Designing a minibinder against a DUF3562 domain-containing protein

The target is a DUF3562 domain-containing protein from Burkholderiaceae.

Target sequence: MTPTDASEVVQTIATETNTSSETVSKLYADTWAEFAENARIHDFVPLFVAKRVRATIKAGQKQPH

Starting binder sequence: SEEERIDREVKAKLRPILSTVIRGLDEAGDDEKKKQKVVNFLAESLLNIMKEKGVSLYKAVKLLVELIPDNEQFRMAKYVFRAAEIVKAKLQ

Backbone model:
């Protein structure tokens, strides 16, 4: 069982998406709040958060000017 | 690799389970009794996969989340959390 270390997840996503750790960290925290509202235990929240953060960054990178 | 093979086998078992859960939630609407039956089904399914494939609850849930369509993730999250709580309680 491995509750996800948020800083490691943030760094991984930042590298994968060529996005600053600062930007990813803020999005991770905001997204965490959205999922955690419905969780009594938080062991599995990072799994949903990481997936959504990746999807959000990817969508933003394809937005035209 | 051996880990990649196990992941594929677990996902293969999870795909029909996920389809059944999504359909069950669609059919339940706002009926909490029907929703609870779906949650219980998911919990039992996770427990069976853990025993059959020798994977942890965390691993089984991780692989399940990877299969959930992006547009279902917010809806599914609370039911996945509830099912995982049931499994965790049974393991303690």
């Amino acid at each position: 069982m491995t509750p996800t270390d948020a800083s490691e997840v943030v760094q991984t996503i930042a590298t994968e998406t060529n996005t600053s750790s600062e930007t990813v960290s803020k999005l991770y925290a905001d997204t965490w709040a959205e999922f955690a509202e419905n969780a009594r235990i938080h062991d599995f929240v990072p799994l949903f958060v990481a997936k959504r953060v990746r999807a959000t960054i990817k969508a933003g990178q394809k937005q035209p000017h | 690799s051996e880990e990649e093979r196990i992941d594929r086998e677990v996902k293969a078992k999870l795909r029909p389970i996920l389809s059944t859960v999504i359909r069950g939630l669609d059919e339940a609407g706002d009926d909490e009794k029907k929703k609870q039956k779906v949650v219980n089904f998911l919990a039992e399914s996770l427990l069976n996969i853990m025993k059959e494939k020798g994977v942890s609850l965390y691993k089984a849930v991780k692989l399940l989340v990877e299969l959930i369509p992006d547009n279902e993730q917010f809806r599914m999250a609370k039911y996945v959390f509830r099912a995982a709580e049931i499994v965790k309680a049974k393991l303690q």

All structures and binding effects described here are predicted by computation rather than measured in a laboratory.

1. The starting design is the first reference, and the first change is Phe81→Asp, in binder helix 4. The phenylalanine lies against the target's Ala39, Phe44, Val45 and Phe48. Computed binding goes down sharply, and the change is dropped. The variant cannot be placed reliably on the target. Probably a charge replacing the ring on this hydrophobic patch is costly when nothing else changes.

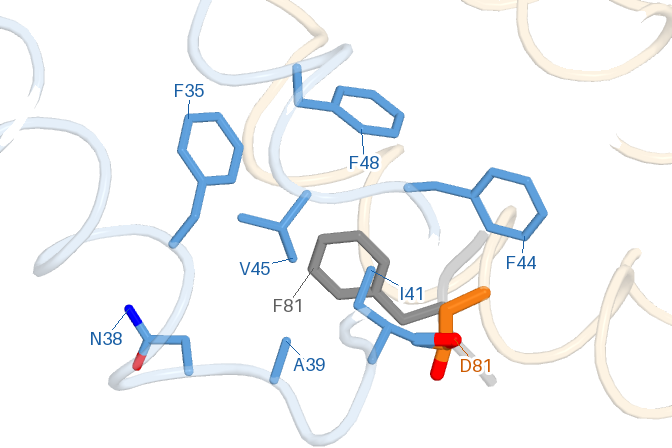
Binder Phe81→Asp near target Ala39, Phe44, Val45 and Phe48, with the old side chain gray, the new one orange and target residues blue. The close-ups each come from a single predicted structure, whose polar contacts are dashed; the text counts only contacts that most of the models share.

2. Phe74→Glu replaces a helix 4 ring that touches the target's Glu34, Phe35 and Arg52. Predicted binding is about the same, so the reference stays. The glutamate forms a salt bridge with Arg52 but sits near the negative Glu34, and binder Gln73 gains contact with target Phe48. The gains may simply offset the repulsion and lost packing.

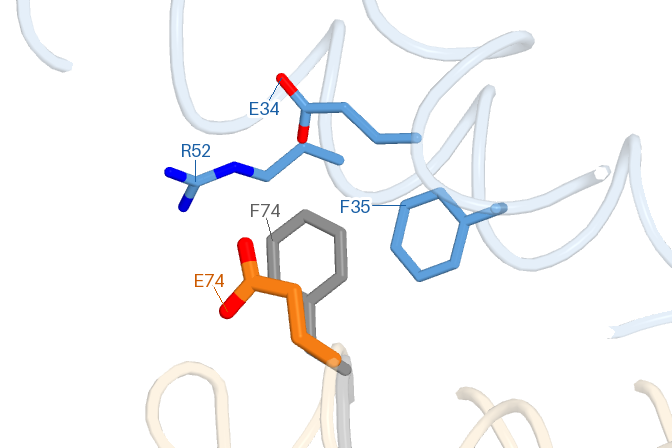
Binder Phe74→Glu beside target Glu34, Phe35 and Arg52.

3. Phe74→Leu puts a smaller hydrophobic side chain in place of the same ring. Computed binding again hardly moves, and the change is set aside. Leucine keeps contact with the target's Glu34 and Phe35 but not Arg52, while binder Gln73 now reaches Phe35. An aromatic ring seems unnecessary here.

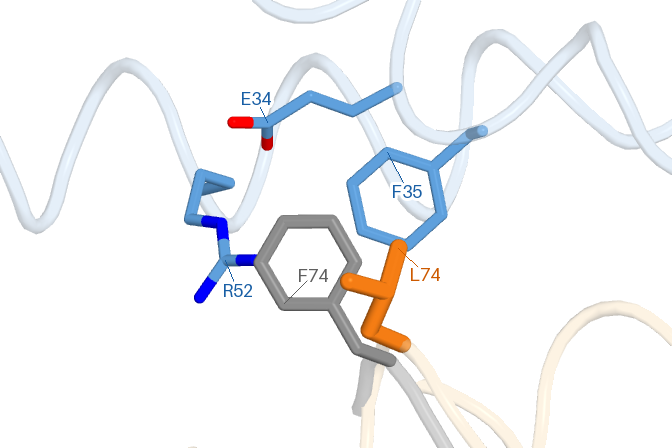
Binder Phe74→Leu with target Glu34, Phe35 and Arg52.

4. Gln73→Ile alters a helix 4 residue that rests against target Lys51. This variant is a better predicted binder and becomes the reference. Isoleucine touches the target's Phe35 and Arg52 as well as Lys51, and binder Asp70 meets target Ala55. Its branched hydrocarbon probably suits the aromatic ring and the aliphatic stems of the basic residues, outweighing losses elsewhere that include the salt bridge from binder Glu85 to target Arg40.

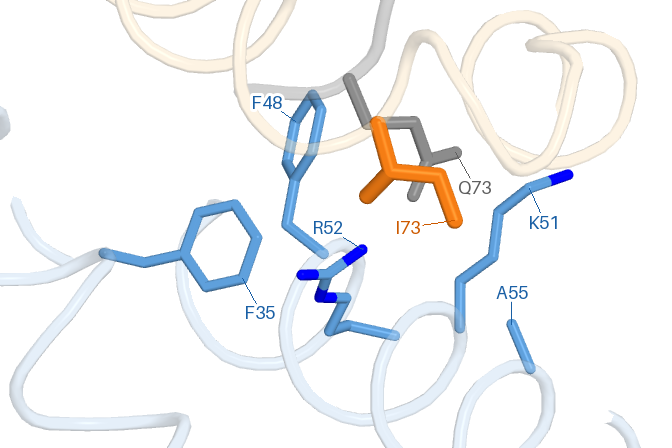
Binder Gln73→Ile among target Phe35, Lys51, Arg52 and Ala55.

5. Phe81→Val shrinks the side chain that now contacts the target's Asn38, Ala39, Phe44, Val45 and Phe48. The change is predicted to destabilize the complex greatly and is not kept. No dependable binding arrangement emerges. Valine is presumably too short to cover the ring's patch, and its side chain offers no polar bonds in exchange.

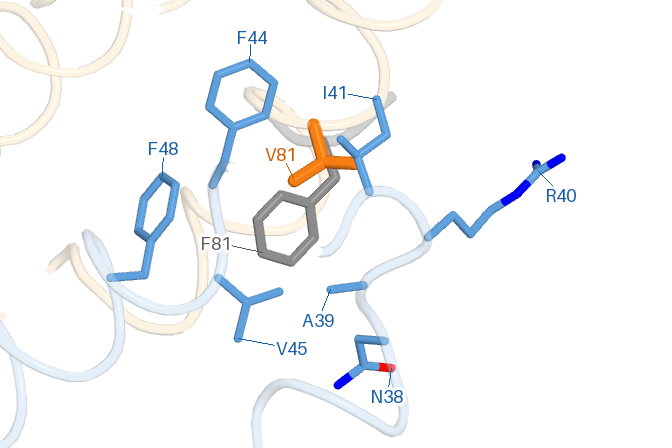
Binder Phe81→Val facing target Asn38, Ala39, Phe44, Val45 and Phe48.

6. Glu85→Ile removes a helix 4 acid that lies against the target's Arg40 and Ile41. Computed binding goes down, so glutamate stays. Isoleucine touches the same residues, and the contacts alone do not explain the drop. In this setting, a negative charge near Arg40 may help even without a direct salt bridge.

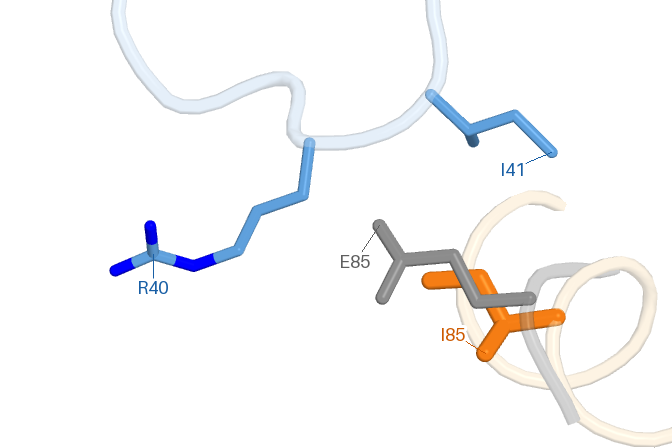
Binder Glu85→Ile next to target Arg40 and Ile41.

7. Gly24→Leu adds a side chain in binder helix 1, where glycine has no lasting contact with the target. Predicted binding is essentially unchanged, and the reference stands. Leucine does not engage the target either, which likely explains its lack of effect.

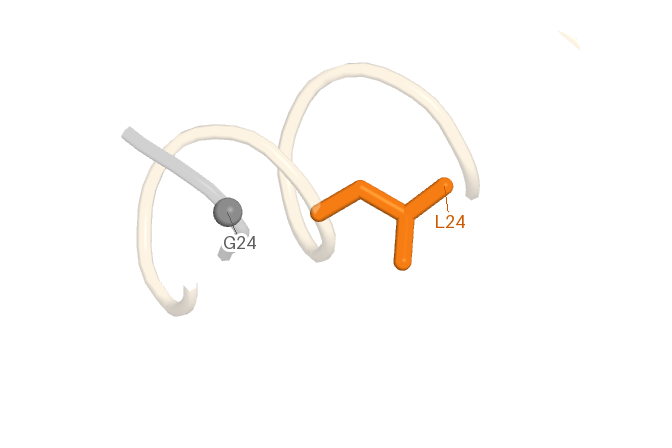
Binder Gly24→Leu, with no target residue near enough to draw.

8. Phe74→Glu returns, now beside binder Ile73. In this reference the ring touches the target's Glu34 and Phe35 but no longer Arg52. Computed binding goes up, and the change is carried forward. Glu74 forms a salt bridge with Arg52 and, unlike in variant 2, retains contact with Phe35, although Glu34 is still close. Binder Asp70 adds a backbone hydrogen bond to Arg52. With Ile73 already covering this surface, the ring is probably easier to give up: the value of a change can depend on its neighbors.

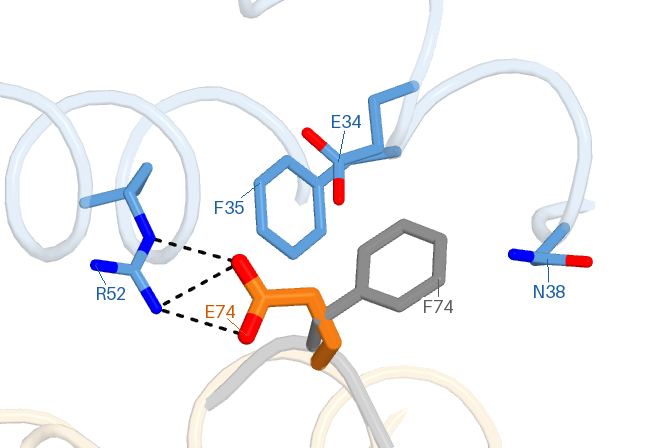
Binder Phe74→Glu amid target Glu34, Phe35, Asn38 and Arg52.

9. Lys62→Glu reverses the charge of a helix 3 residue that leans on target Leu47. The variant is neither a better nor a poorer predicted binder, and lysine is retained. Glutamate also touches Leu47, while binder Phe81 loses contact with target Asn38. The packing on leucine likely uses the side chain's carbon atoms, with little regard for its charge.

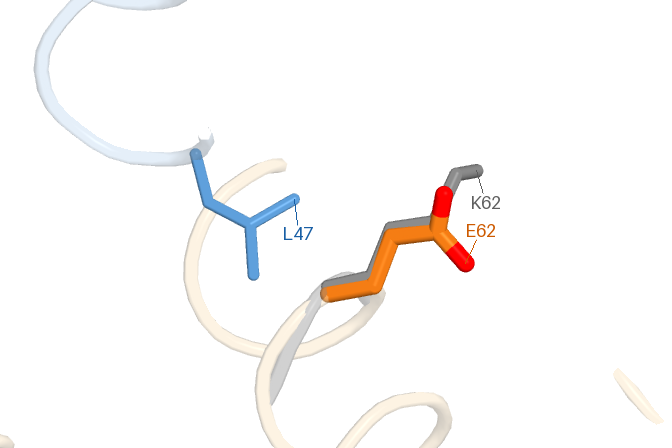
Binder Lys62→Glu alongside target Leu47.

10. Met76→Arg places a charge in helix 4 where methionine only grazes target Phe48. This is predicted to destabilize the complex, so the reference is unchanged. Arginine finds no stable partner on the target. Some packing is gained nearby, but binder Asp70 and Ile73 lose contacts with target Arg52, and binder Glu74 leaves target Phe35. The harm may therefore be indirect, arising from a shift in how the helix sits.

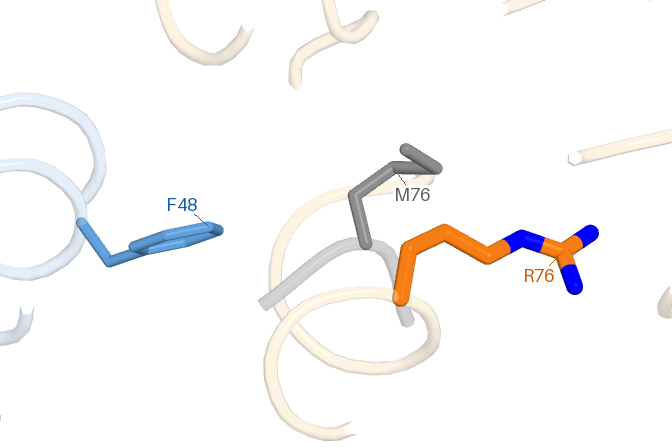
Binder Met76→Arg near target Phe48.

11. This variant combines Phe81→Asp with Glu85→Val. The ring contacts the target's Asn38, Ala39, Phe44, Val45 and Phe48, while the glutamate touches target Ile41 and, in this reference, again forms a salt bridge with Arg40. Together the changes are predicted to stabilize the complex, and both enter the reference. Asp81 lies against the target loop at Ala39 and Arg40 and hydrogen-bonds to the backbone of Arg40 and Ile41, both of which Val85 touches. Exposed backbone NH groups are good partners for a carboxylate, and removing the acid one helical turn away may spare Asp81 some repulsion. Binder positions 73 and 74 also differ from variant 1, however, so no single change can take the credit.

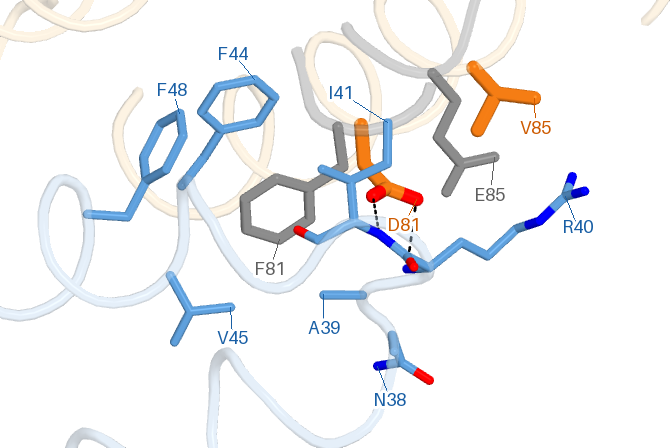
Binder Phe81→Asp and Glu85→Val with target Ala39, Arg40, Ile41, Phe44 and Phe48.

12. Asp81→Gly removes the side chain that bonds to the backbone of target Arg40 and Ile41. The result is a poorer predicted binder, so aspartate remains. Glycine makes only glancing contact with the loop, and binder Val85 loses target Ile41, although binder Arg82 now touches Arg40. This suggests that the aspartate's hydrogen bonds matter, though glycine may also loosen the helix.

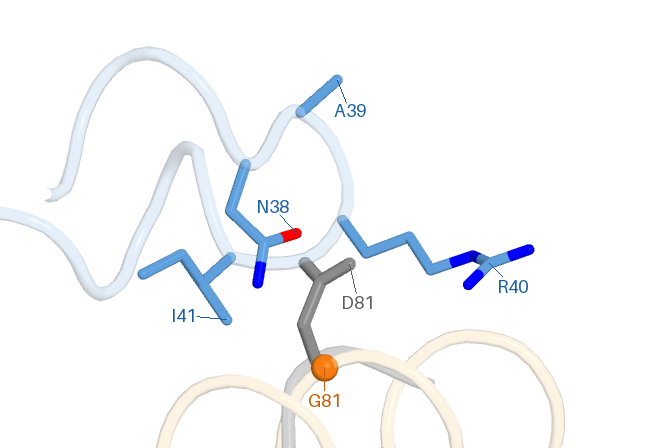
Binder Asp81→Gly beside target Asn38, Ala39, Arg40 and Ile41.

13. Tyr58→Phe and Glu66→Gln come together in helix 3. The tyrosine rests on the target's Phe44 and Leu47, and the glutamate makes a backbone hydrogen bond to target Lys51. Computed binding stays about level, and neither change is kept. The new residues reproduce those contacts, which appear to need neither the hydroxyl nor the negative charge.

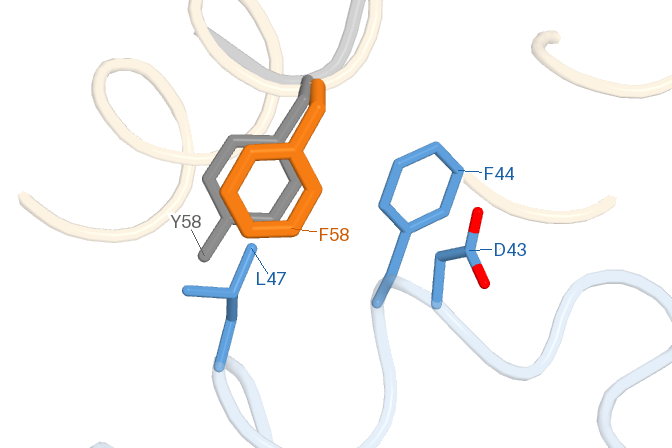
Binder Tyr58→Phe with target Asp43, Phe44 and Leu47.

14. Glu74→Gln is paired with Ala84→Ile in helix 4. The glutamate touches target Phe35 and forms the salt bridge with Arg52, while the alanine sits against target Phe44. Computed binding goes down steeply, and both changes are discarded. Gln74 keeps Phe35 and hydrogen-bonds to Arg52, Ile84 touches target Ile41 and Phe44, and binder Asp70 loses its backbone bond to Arg52. The missing salt bridge, crowding at position 84, or both could be responsible.

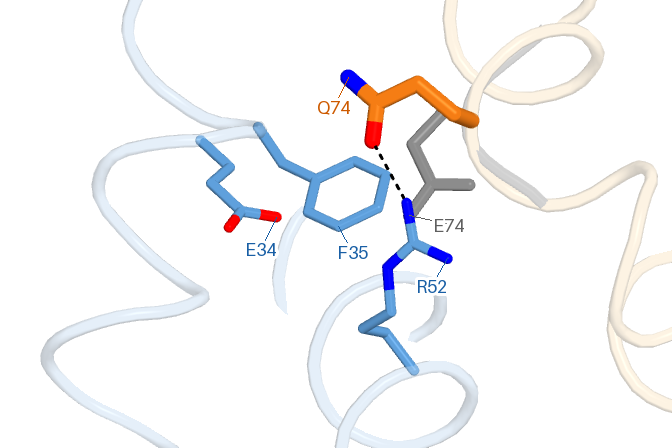
Binder Glu74→Gln facing target Glu34, Phe35 and Arg52.

15. Val85→Trp greatly enlarges a side chain that touches the target's Arg40 and Ile41. The predicted stability of the complex is much the same, so valine stays. Tryptophan contacts the same residues, suggesting that this site has room for bulk but gains little from it.

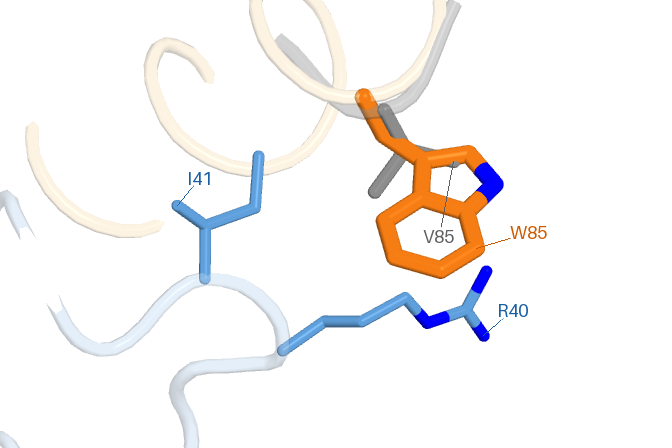
Binder Val85→Trp next to target Arg40 and Ile41.

16. Asp70→Glu lengthens an acid in the binder loop before helix 4. The aspartate has a backbone hydrogen bond to target Arg52, touches Ala55 and forms a salt bridge with Lys58. Computed binding shows no clear difference, and the reference holds. Glutamate keeps the hydrogen bond and the packing but moves its salt bridge to Arg52, apparently an even trade.

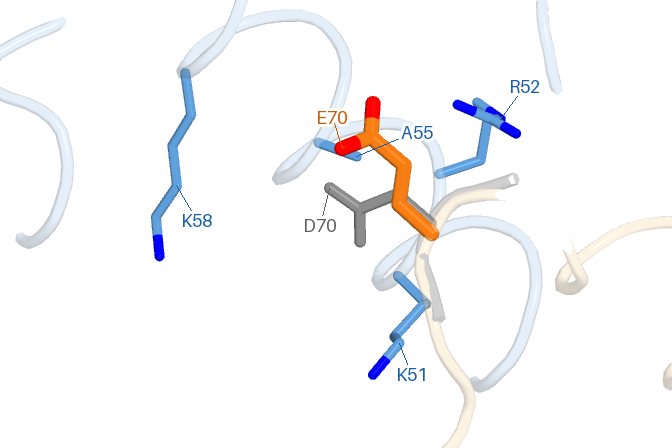
Binder Asp70→Glu among target Lys51, Arg52, Ala55 and Lys58.

17. Glu74→Pro replaces the acid that lies near target Glu34, touches Phe35 and pairs with Arg52. This variant is a poorer predicted binder and is not adopted. Proline merely rests against Arg52, and binder Asp70 loses its backbone bond to that residue, though binder Ile73 gains target Phe48. The lost polar contacts are a likely cause, and proline's rigid backbone may add strain.

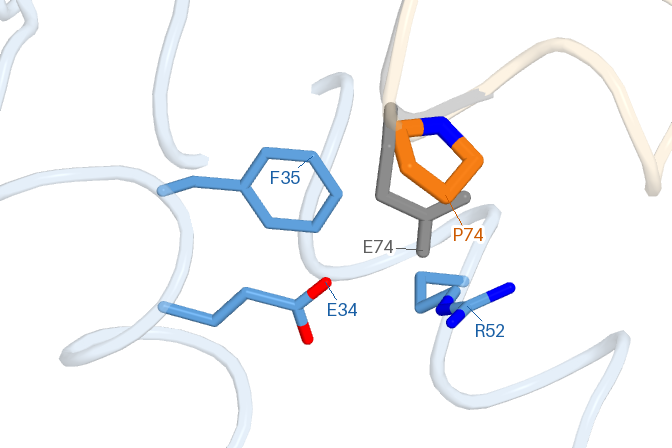
Binder Glu74→Pro with target Glu34, Phe35 and Arg52.

The best design overall is variant 11, which carries Gln73→Ile, Phe74→Glu, Phe81→Asp and Glu85→Val. It is a far better predicted binder than the starting design, and its interface is modelled with confidence.

Final binder sequence: SEEERIDREVKAKLRPILSTVIRGLDEAGDDEKKKQKVVNFLAESLLNIMKEKGVSLYKAVKLLVELIPDNEIERMAKYVDRAAVIVKAKLQ

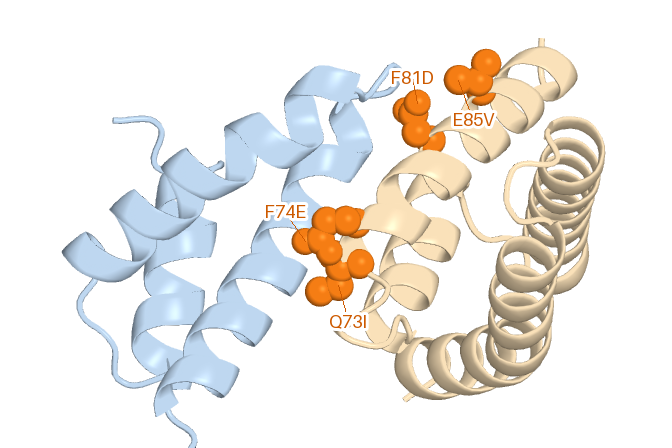
The whole final complex, with the target pale blue, the binder pale orange and the side chains that differ from the start as orange spheres.

The predictions favor a binder with a hydrophobic center and well-placed acids around it. Binder Leu57, Tyr58, Val61, Val65, Ile68, Ala77, Val80 and Ala84 cover the target's Phe44, Leu47 and Phe48, although most of these positions are not varied here. On one side, the predictions favor a branched hydrophobic residue at binder position 73 together with an acid at 74, facing target Phe35 and Arg52. Either acid serves at binder position 70, and backbone hydrogen bonds hold target Lys51.

On the other side, binder position 81 appears to need either a large ring on the hydrophobic patch or an aspartate bonded to the backbone of target Arg40 and Ile41. The aspartate is favored only alongside the other retained changes, with valine or tryptophan at 85. The predictions argue against valine or glycine at 81, isoleucine at 85 alongside Phe81, arginine at 76, proline at 74, and glutamine at 74 combined with isoleucine at 84.